Scientist: The target is a DUF1893 domain-containing protein: MMVKDELTVPNDVIQRARSIIAAGEAGCILIKDGHITDIEKGRGLSPLMGLYRKKGNKLEGAFVVDKVVGKAAAMLCVCAGAKGVFAELISLPAAEYLKDRRIPRSWAELSVNIKNRQGDGICPMESSVLDEEDPQAGLKKICDTLEKIKKLETIKEL

The starting nanobody, numbered sequentially like the target, is: QVQLVESGGGLVQAGDSLRLSCAASGRTSSNYLEGWFRQALGKEREFVAVINSSGSSTYYTDSVKGRFTISRDNAKNTVYLQMNSLKPEDTAVYYCARQEPGRRPGTDVVDIFDYWGQGTQVTVSS

Predicted complex (target, then binder):
């Protein structure tokens, strides 16, 4: 099973990025022009959002290798102009969203939904965008949800 | 080994409802996906709906959201597709499929499914 001819990322570079993530050394890796250009630590959506917000939007034109890709991450990739995605775990909404936007994607494992921390429901980030199709509206919901999560975590630490 | 048998297809008029059933034989782990796909004449097989083994998670392709409902009865080892407000463009052979636990690399949702039924024809006349 191969990506289309339009995607020129060598498989060995993708596998190397996967090994780095599997070793716990990154949460997200960018590949441009067949080379790893960025290695970001962190969990959830943080590494991807950081790369988007950095000077010059590093996601534009990049092939993204990430551990977990839900619909929120997929929408961010579309907003940012990413050229492709590999995910160790992808959600069905994410896979279909990227397909509909003609962004090549592949995965090691697919799940129906991304679960929350407790494992008993849908991840709040995923829930916030499940019914949203517009990438820019999705980005706003993502940002709003990240702020809510940060506020809740601050309260718990008190 | 899992075997899947679809039933409930037929010829109906636009606006009608149908319920498809997928009976599975053979028991597997508690951590599998089941779904419905369809293939219209001259087109590739496409995803319709999926449900996990507990029934707690479902997902639908956009063209059927609000009209189709996937459900399961684990006592009967059966998955259902309730199809309401049928349209001529829903005409297709409908396939039930099951993905067994394990890593399933892929680039298309169709590719992750291990077992397939023989299909049941649904024809919606205008």

Colleague: All structures here are computed, so every effect on binding is a prediction rather than a measurement.

Scientist: Take Y59R with G106E. Binder Tyr59, in CDR2, rests against target Leu92 and Pro93, while Gly106, in CDR3, forms a backbone-to-backbone hydrogen bond with target Trp107. Would this variant bind more weakly or more strongly than the start?

Colleague: More weakly, the predictions say, so the start remains the working design. No reliable bound arrangement emerges. Charged arginine may suit that nonpolar patch poorly, but either edit could be responsible.

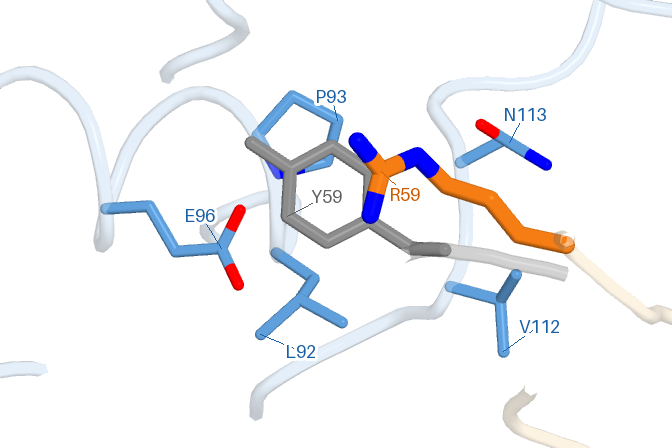
Y59R near target Leu92 and Pro93, with the old side chain gray, the new one orange and target residues blue. Here and below, any dashes link polar atoms that lie close in one sampled model; the text follows the consensus of the predictions, so the two can differ.

Scientist: Compare Y59F plus G106P, at those same contacts, with the working design. Which binds more tightly?

Colleague: The working design, by a wide predicted margin. The variant has no dependable placement. Phenylalanine keeps the ring, whereas proline restricts the backbone and removes its amide hydrogen, so I suspect disrupted pairing with target Trp107. The missing tyrosine hydroxyl could also matter.

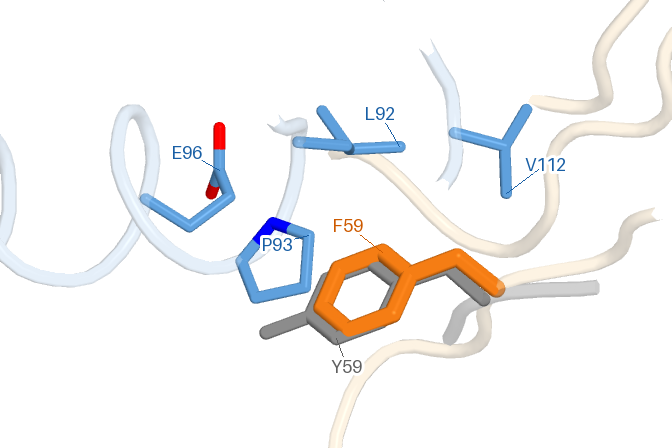
Y59F beside target Leu92, Pro93 and Glu96.

Scientist: Binder Val50, in CDR2, touches target Leu92 and Val112; Asp111, in CDR3, has no steady partner. Can I order V50W with D111V without worrying about losing binding?

Colleague: No, predicted binding drops sharply, and the new contacts are uncertain. Tryptophan may be too bulky for valine's space, though losing the aspartate could also alter CDR3.

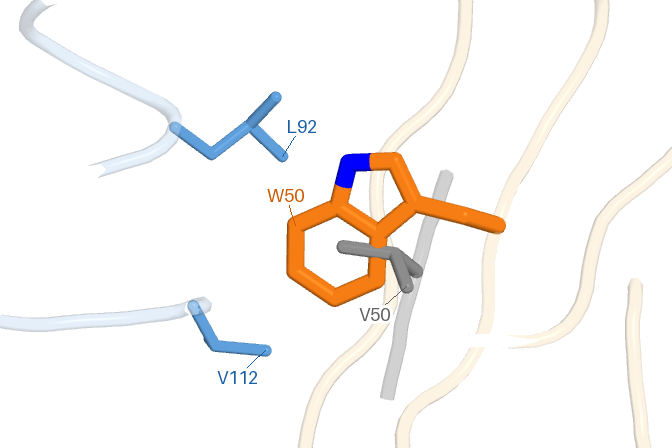
V50W with target Leu92 and Val112.

Scientist: G106Y and V109T change the binder glycine paired with target Trp107 and the CDR3 valine lying against target Leu92. Is that bad news for binding?

Colleague: Yes, modelled binding suffers, with no convincing complex. Tyrosine might crowd the backbone pairing, and threonine would bring a polar hydroxyl to a greasy contact.

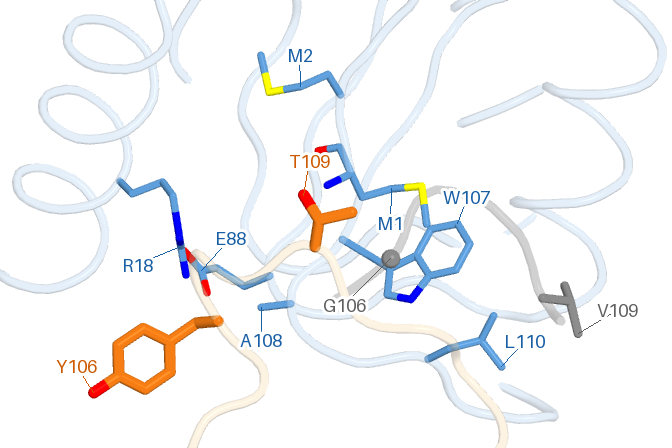
G106Y and V109T overlaid on the working design's pose, near target Trp107, Ala108 and Leu110.

Scientist: V50Q replaces the binder valine against target Leu92 and Val112, and D108W removes a CDR3 salt bridge to target Lys99. Is this variant going to bind worse?

Colleague: Yes, far worse in the prediction, and its position is unresolved. Glutamine may be too polar for that patch, or tryptophan too large for the loop. This pair cannot tell us whether the salt bridge matters.

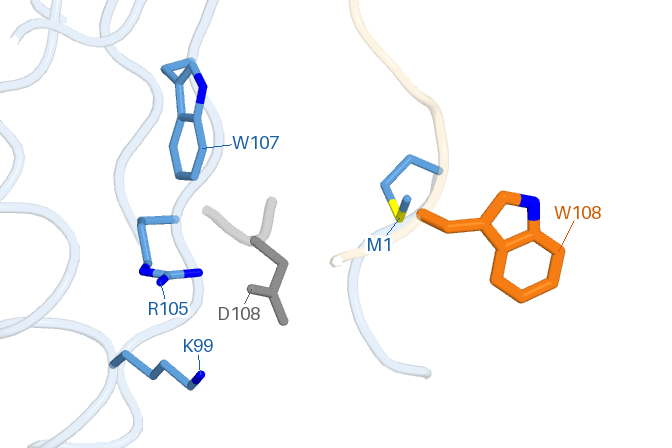
D108W overlaid on the working design's pose, near target Lys99, Arg105 and Trp107.

Scientist: What does D108K with D111F do to affinity? Of those binder aspartates, only Asp108 has a steady partner, target Lys99.

Colleague: It lowers predicted affinity greatly, leaving no trustworthy contacts. Lysine could be repelled by target Lys99 and Arg105, though the phenylalanine may contribute too.

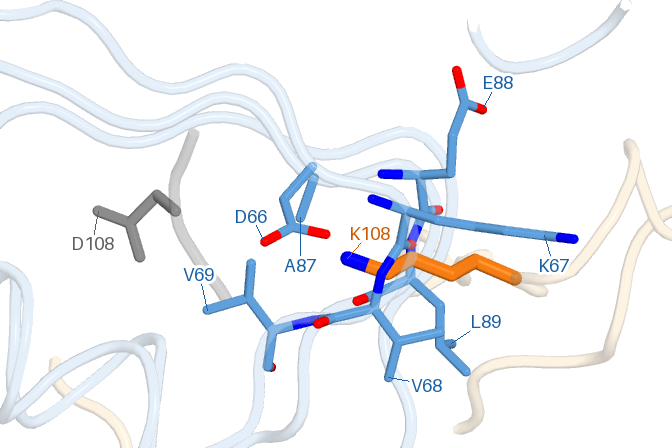
D108K overlaid on the working design's pose, with target Asp66, Lys67 and Glu88.

Scientist: Y59L replaces the binder ring on target Leu92 and Pro93. R104L changes a CDR3 arginine whose backbone hydrogen-bonds to target Trp107 and Ala108. Together, weaker or stronger?

Colleague: Much weaker, as computed, without a clear binding mode. Leucine is nonpolar but may not cover the patch as a flat ring does. Backbone bonds need not depend on arginine, making Y59L the likelier cause.

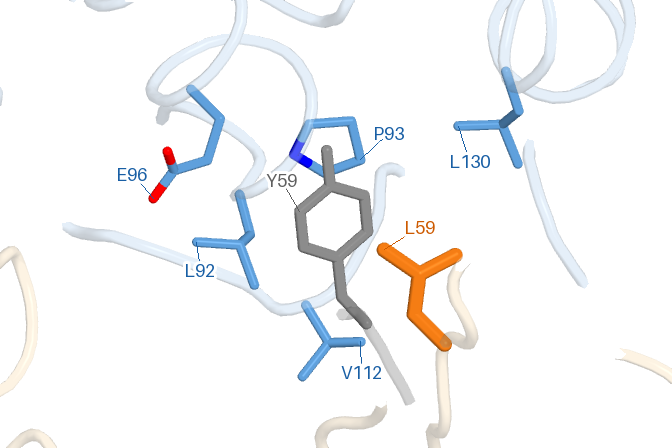
Y59L near target Leu92, Pro93 and Leu130.

Scientist: Now pair Y59L with I112L. Binder Ile112, in CDR3, nestles against target Trp107 and Leu110. Which binds more tightly, this variant or the working design?

Colleague: The working design is predicted to, by far. The variant cannot be placed reliably. Another loss with Y59L points toward the missing ring, although shifting a branch at binder position 112 could also spoil the fit.

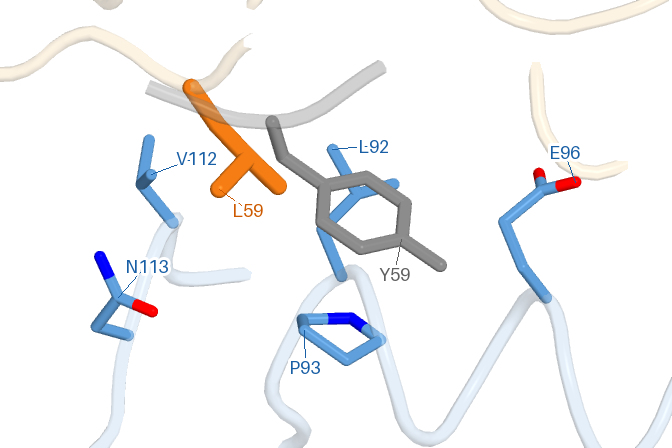
Y59L near target Leu92, Pro93 and Asn113.

Scientist: Can I order D108N with I112V without losing binding? That removes the charge paired with target Lys99 and shortens the side chain against target Trp107 and Leu110.

Colleague: Yes, binding is expected to improve greatly, and this becomes the working design. Binder Asn108 only grazes target Arg105 and Trp107, while binder Val112 stays against Trp107. Binder Leu33, in CDR1, and Val109 now reach target Leu110.

Binder Phe47 loses contact with target Leu92, and binder Val50 with target Val112, but binder Arg103 also no longer sits near the like-charged target Arg18. The interface may be settling into a better fit. Neither edit alone gets the credit, but the salt bridge appears dispensable.

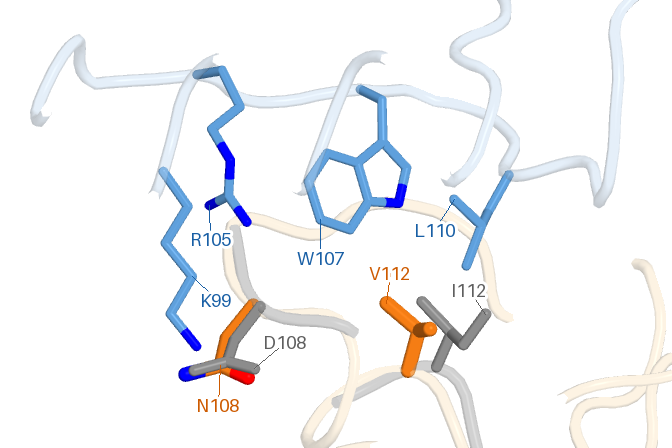
I112V and D108N among target Lys99, Arg105, Trp107 and Leu110.

Scientist: Is R104L with G106A bad news? Binder Arg104 now just brushes target Trp107 and Ala108, and Gly106 still has its backbone bond to Trp107.

Colleague: No, it's neutral news: predicted binding is about level, and neither edit is kept. Binder Leu104 skims target Ala108, while Ala106 preserves the bond and leans on target Trp107. A methyl group apparently fits there, and the arginine side chain seems unnecessary.

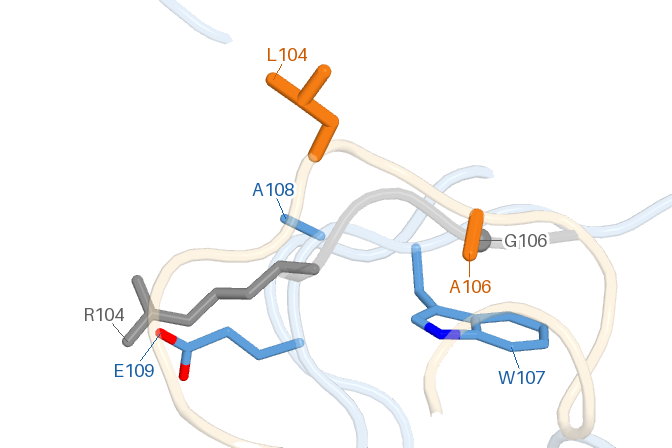
G106A and R104L beside target Trp107, Ala108 and Glu109.

Scientist: R104K changes that same lightly engaged arginine, and V109G removes the binder side chain touching target Leu92 and Leu110. Will this variant bind worse?

Colleague: Yes, much worse by prediction, with no settled arrangement. Since binder position 104 tolerates leucine, the likelier cause is glycine, which would leave a nonpolar gap and loosen the loop.

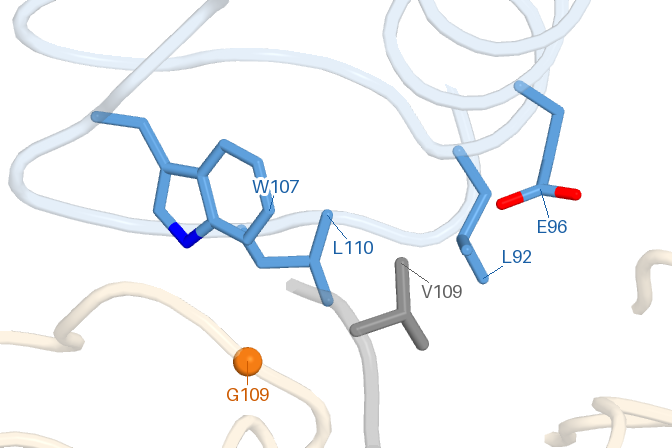
V109G overlaid on the working design's pose, near target Leu92, Trp107 and Leu110.

Scientist: In CDR3, Arg103 now lacks a steady partner, and Pro105 lightly touches target Trp107 and Ala108. What does R103N with P105L do to affinity?

Colleague: It raises computed affinity, and both edits join the working design. Binder Asn103 still has no regular contact, but Leu105 lies against target Phe86 and Ala108. That added nonpolar contact plausibly explains the gain, though the edits are not separated.

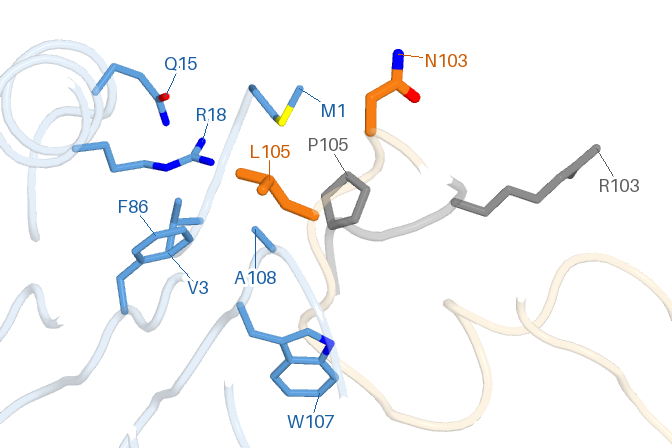
P105L and R103N with target Arg18, Phe86, Trp107 and Ala108.

Scientist: Y59N and L105Q put amides where the binder meets target Leu92 and Pro93, and Phe86 and Ala108, respectively. Weaker or stronger?

Colleague: Far weaker, according to the prediction, and no contacts can be assigned with confidence. Both edits probably sacrifice nonpolar packing, since amides are costly to bury without hydrogen-bond partners.

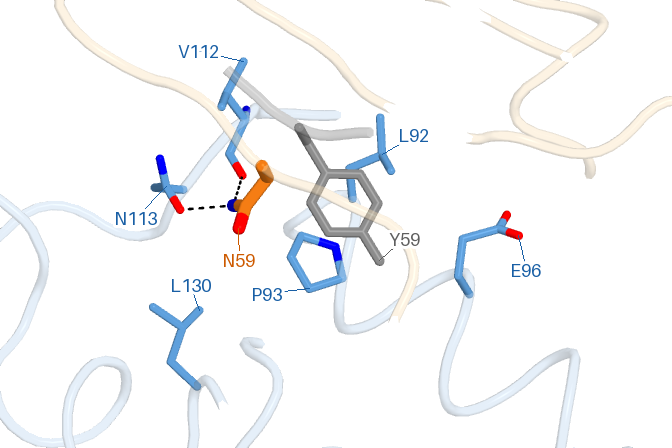
Y59N near target Leu92, Pro93 and Glu96.

Scientist: Consider N52T with Y59P, both in CDR2. Binder Asn52 grazes target Val112 and Lys115, and Tyr59 covers target Leu92 and Pro93. Does the variant or the working design bind more tightly?

Colleague: The working design, with a large predicted lead. Binder Thr52 meets target Val112, and Pro59 touches target Leu92 and Val112 but misses Pro93. Binder Leu33 gains target Val112, Phe47 regains target Leu92, and Ser57 hydrogen-bonds to target Asn113. However, binder Leu33 and Val109 both lose target Leu110. The additions may not make up for the lost packing on Pro93 and Leu110.

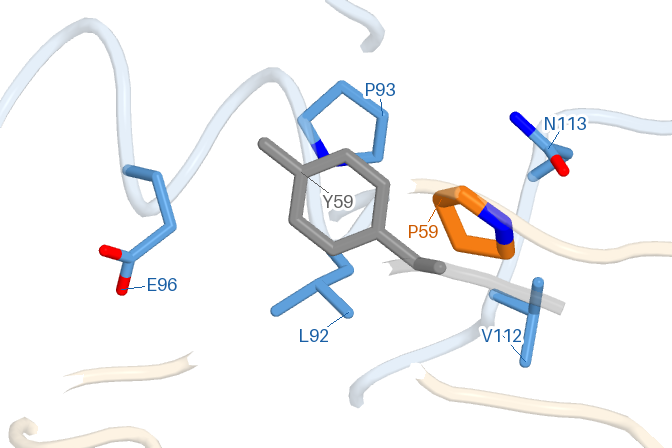
Y59P with target Leu92, Pro93, Val112 and Asn113.

Scientist: Binder Ile51, in CDR2, only brushes target Val112, as Gly102, in CDR3, does target Glu109. Can I order I51S with G102N without risking binding?

Colleague: Yes, binding is predicted to improve, so both are carried forward. Binder Ser51 still just grazes target Val112, and Asn102 has no steady partner, so their own contacts don't explain it. Elsewhere, binder Phe47 returns to target Leu92, Leu105 adds target Trp107, and Asn108 hydrogen-bonds to target Arg105. The effect may be indirect, through loop shape.

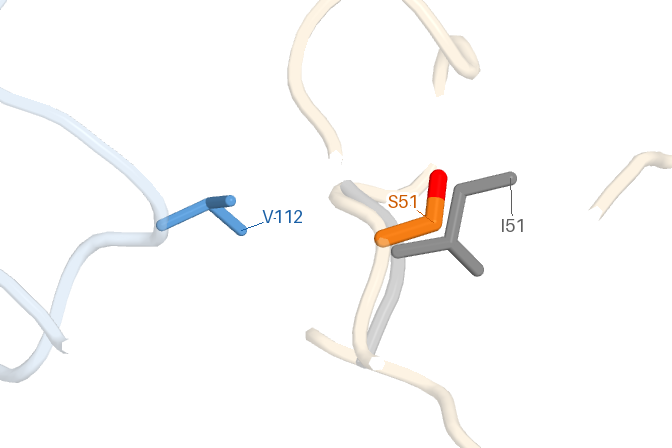
I51S beside target Val112.

Scientist: Which design is best overall?

Colleague: The one carrying I51S, G102N, R103N, P105L, D108N and I112V, predicted to bind far better than the start, with a confidently modelled interface: QVQLVESGGGLVQAGDSLRLSCAASGRTSSNYLEGWFRQALGKEREFVAVSNSSGSSTYYTDSVKGRFTISRDNAKNTVYLQMNSLKPEDTAVYYCARQEPNNRLGTNVVDVFDYWGQGTQVTVSS

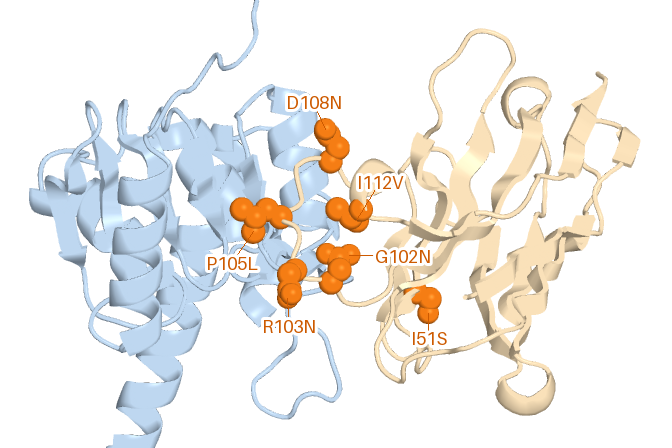
The final complex, with the target pale blue, the binder pale orange and side chains that differ from the start as orange spheres.

Scientist: So what does this target want from a binder?

Colleague: The predictions favor nonpolar cover for target Leu92, Pro93 and Leu110, supplied by binder Leu33, Phe47, Val50, Tyr59 and Val109. Along the target strand containing Trp107, they favor a small residue at binder position 106 that keeps the backbone bond, with binder Thr107's backbone bonding to target Arg105. Nearby, they prefer leucine at binder position 105 against target Phe86, neutral asparagine at 108 toward target Arg105, and compact valine at 112 against target Trp107.

They disfavor variants that replace binder Tyr59, make Val50 bulky or polar, or make Val109 polar or tiny. The same goes for glutamate, proline or tyrosine at binder position 106, and lysine or tryptophan at 108. Because the edits all come in pairs, each single-position preference remains an inference.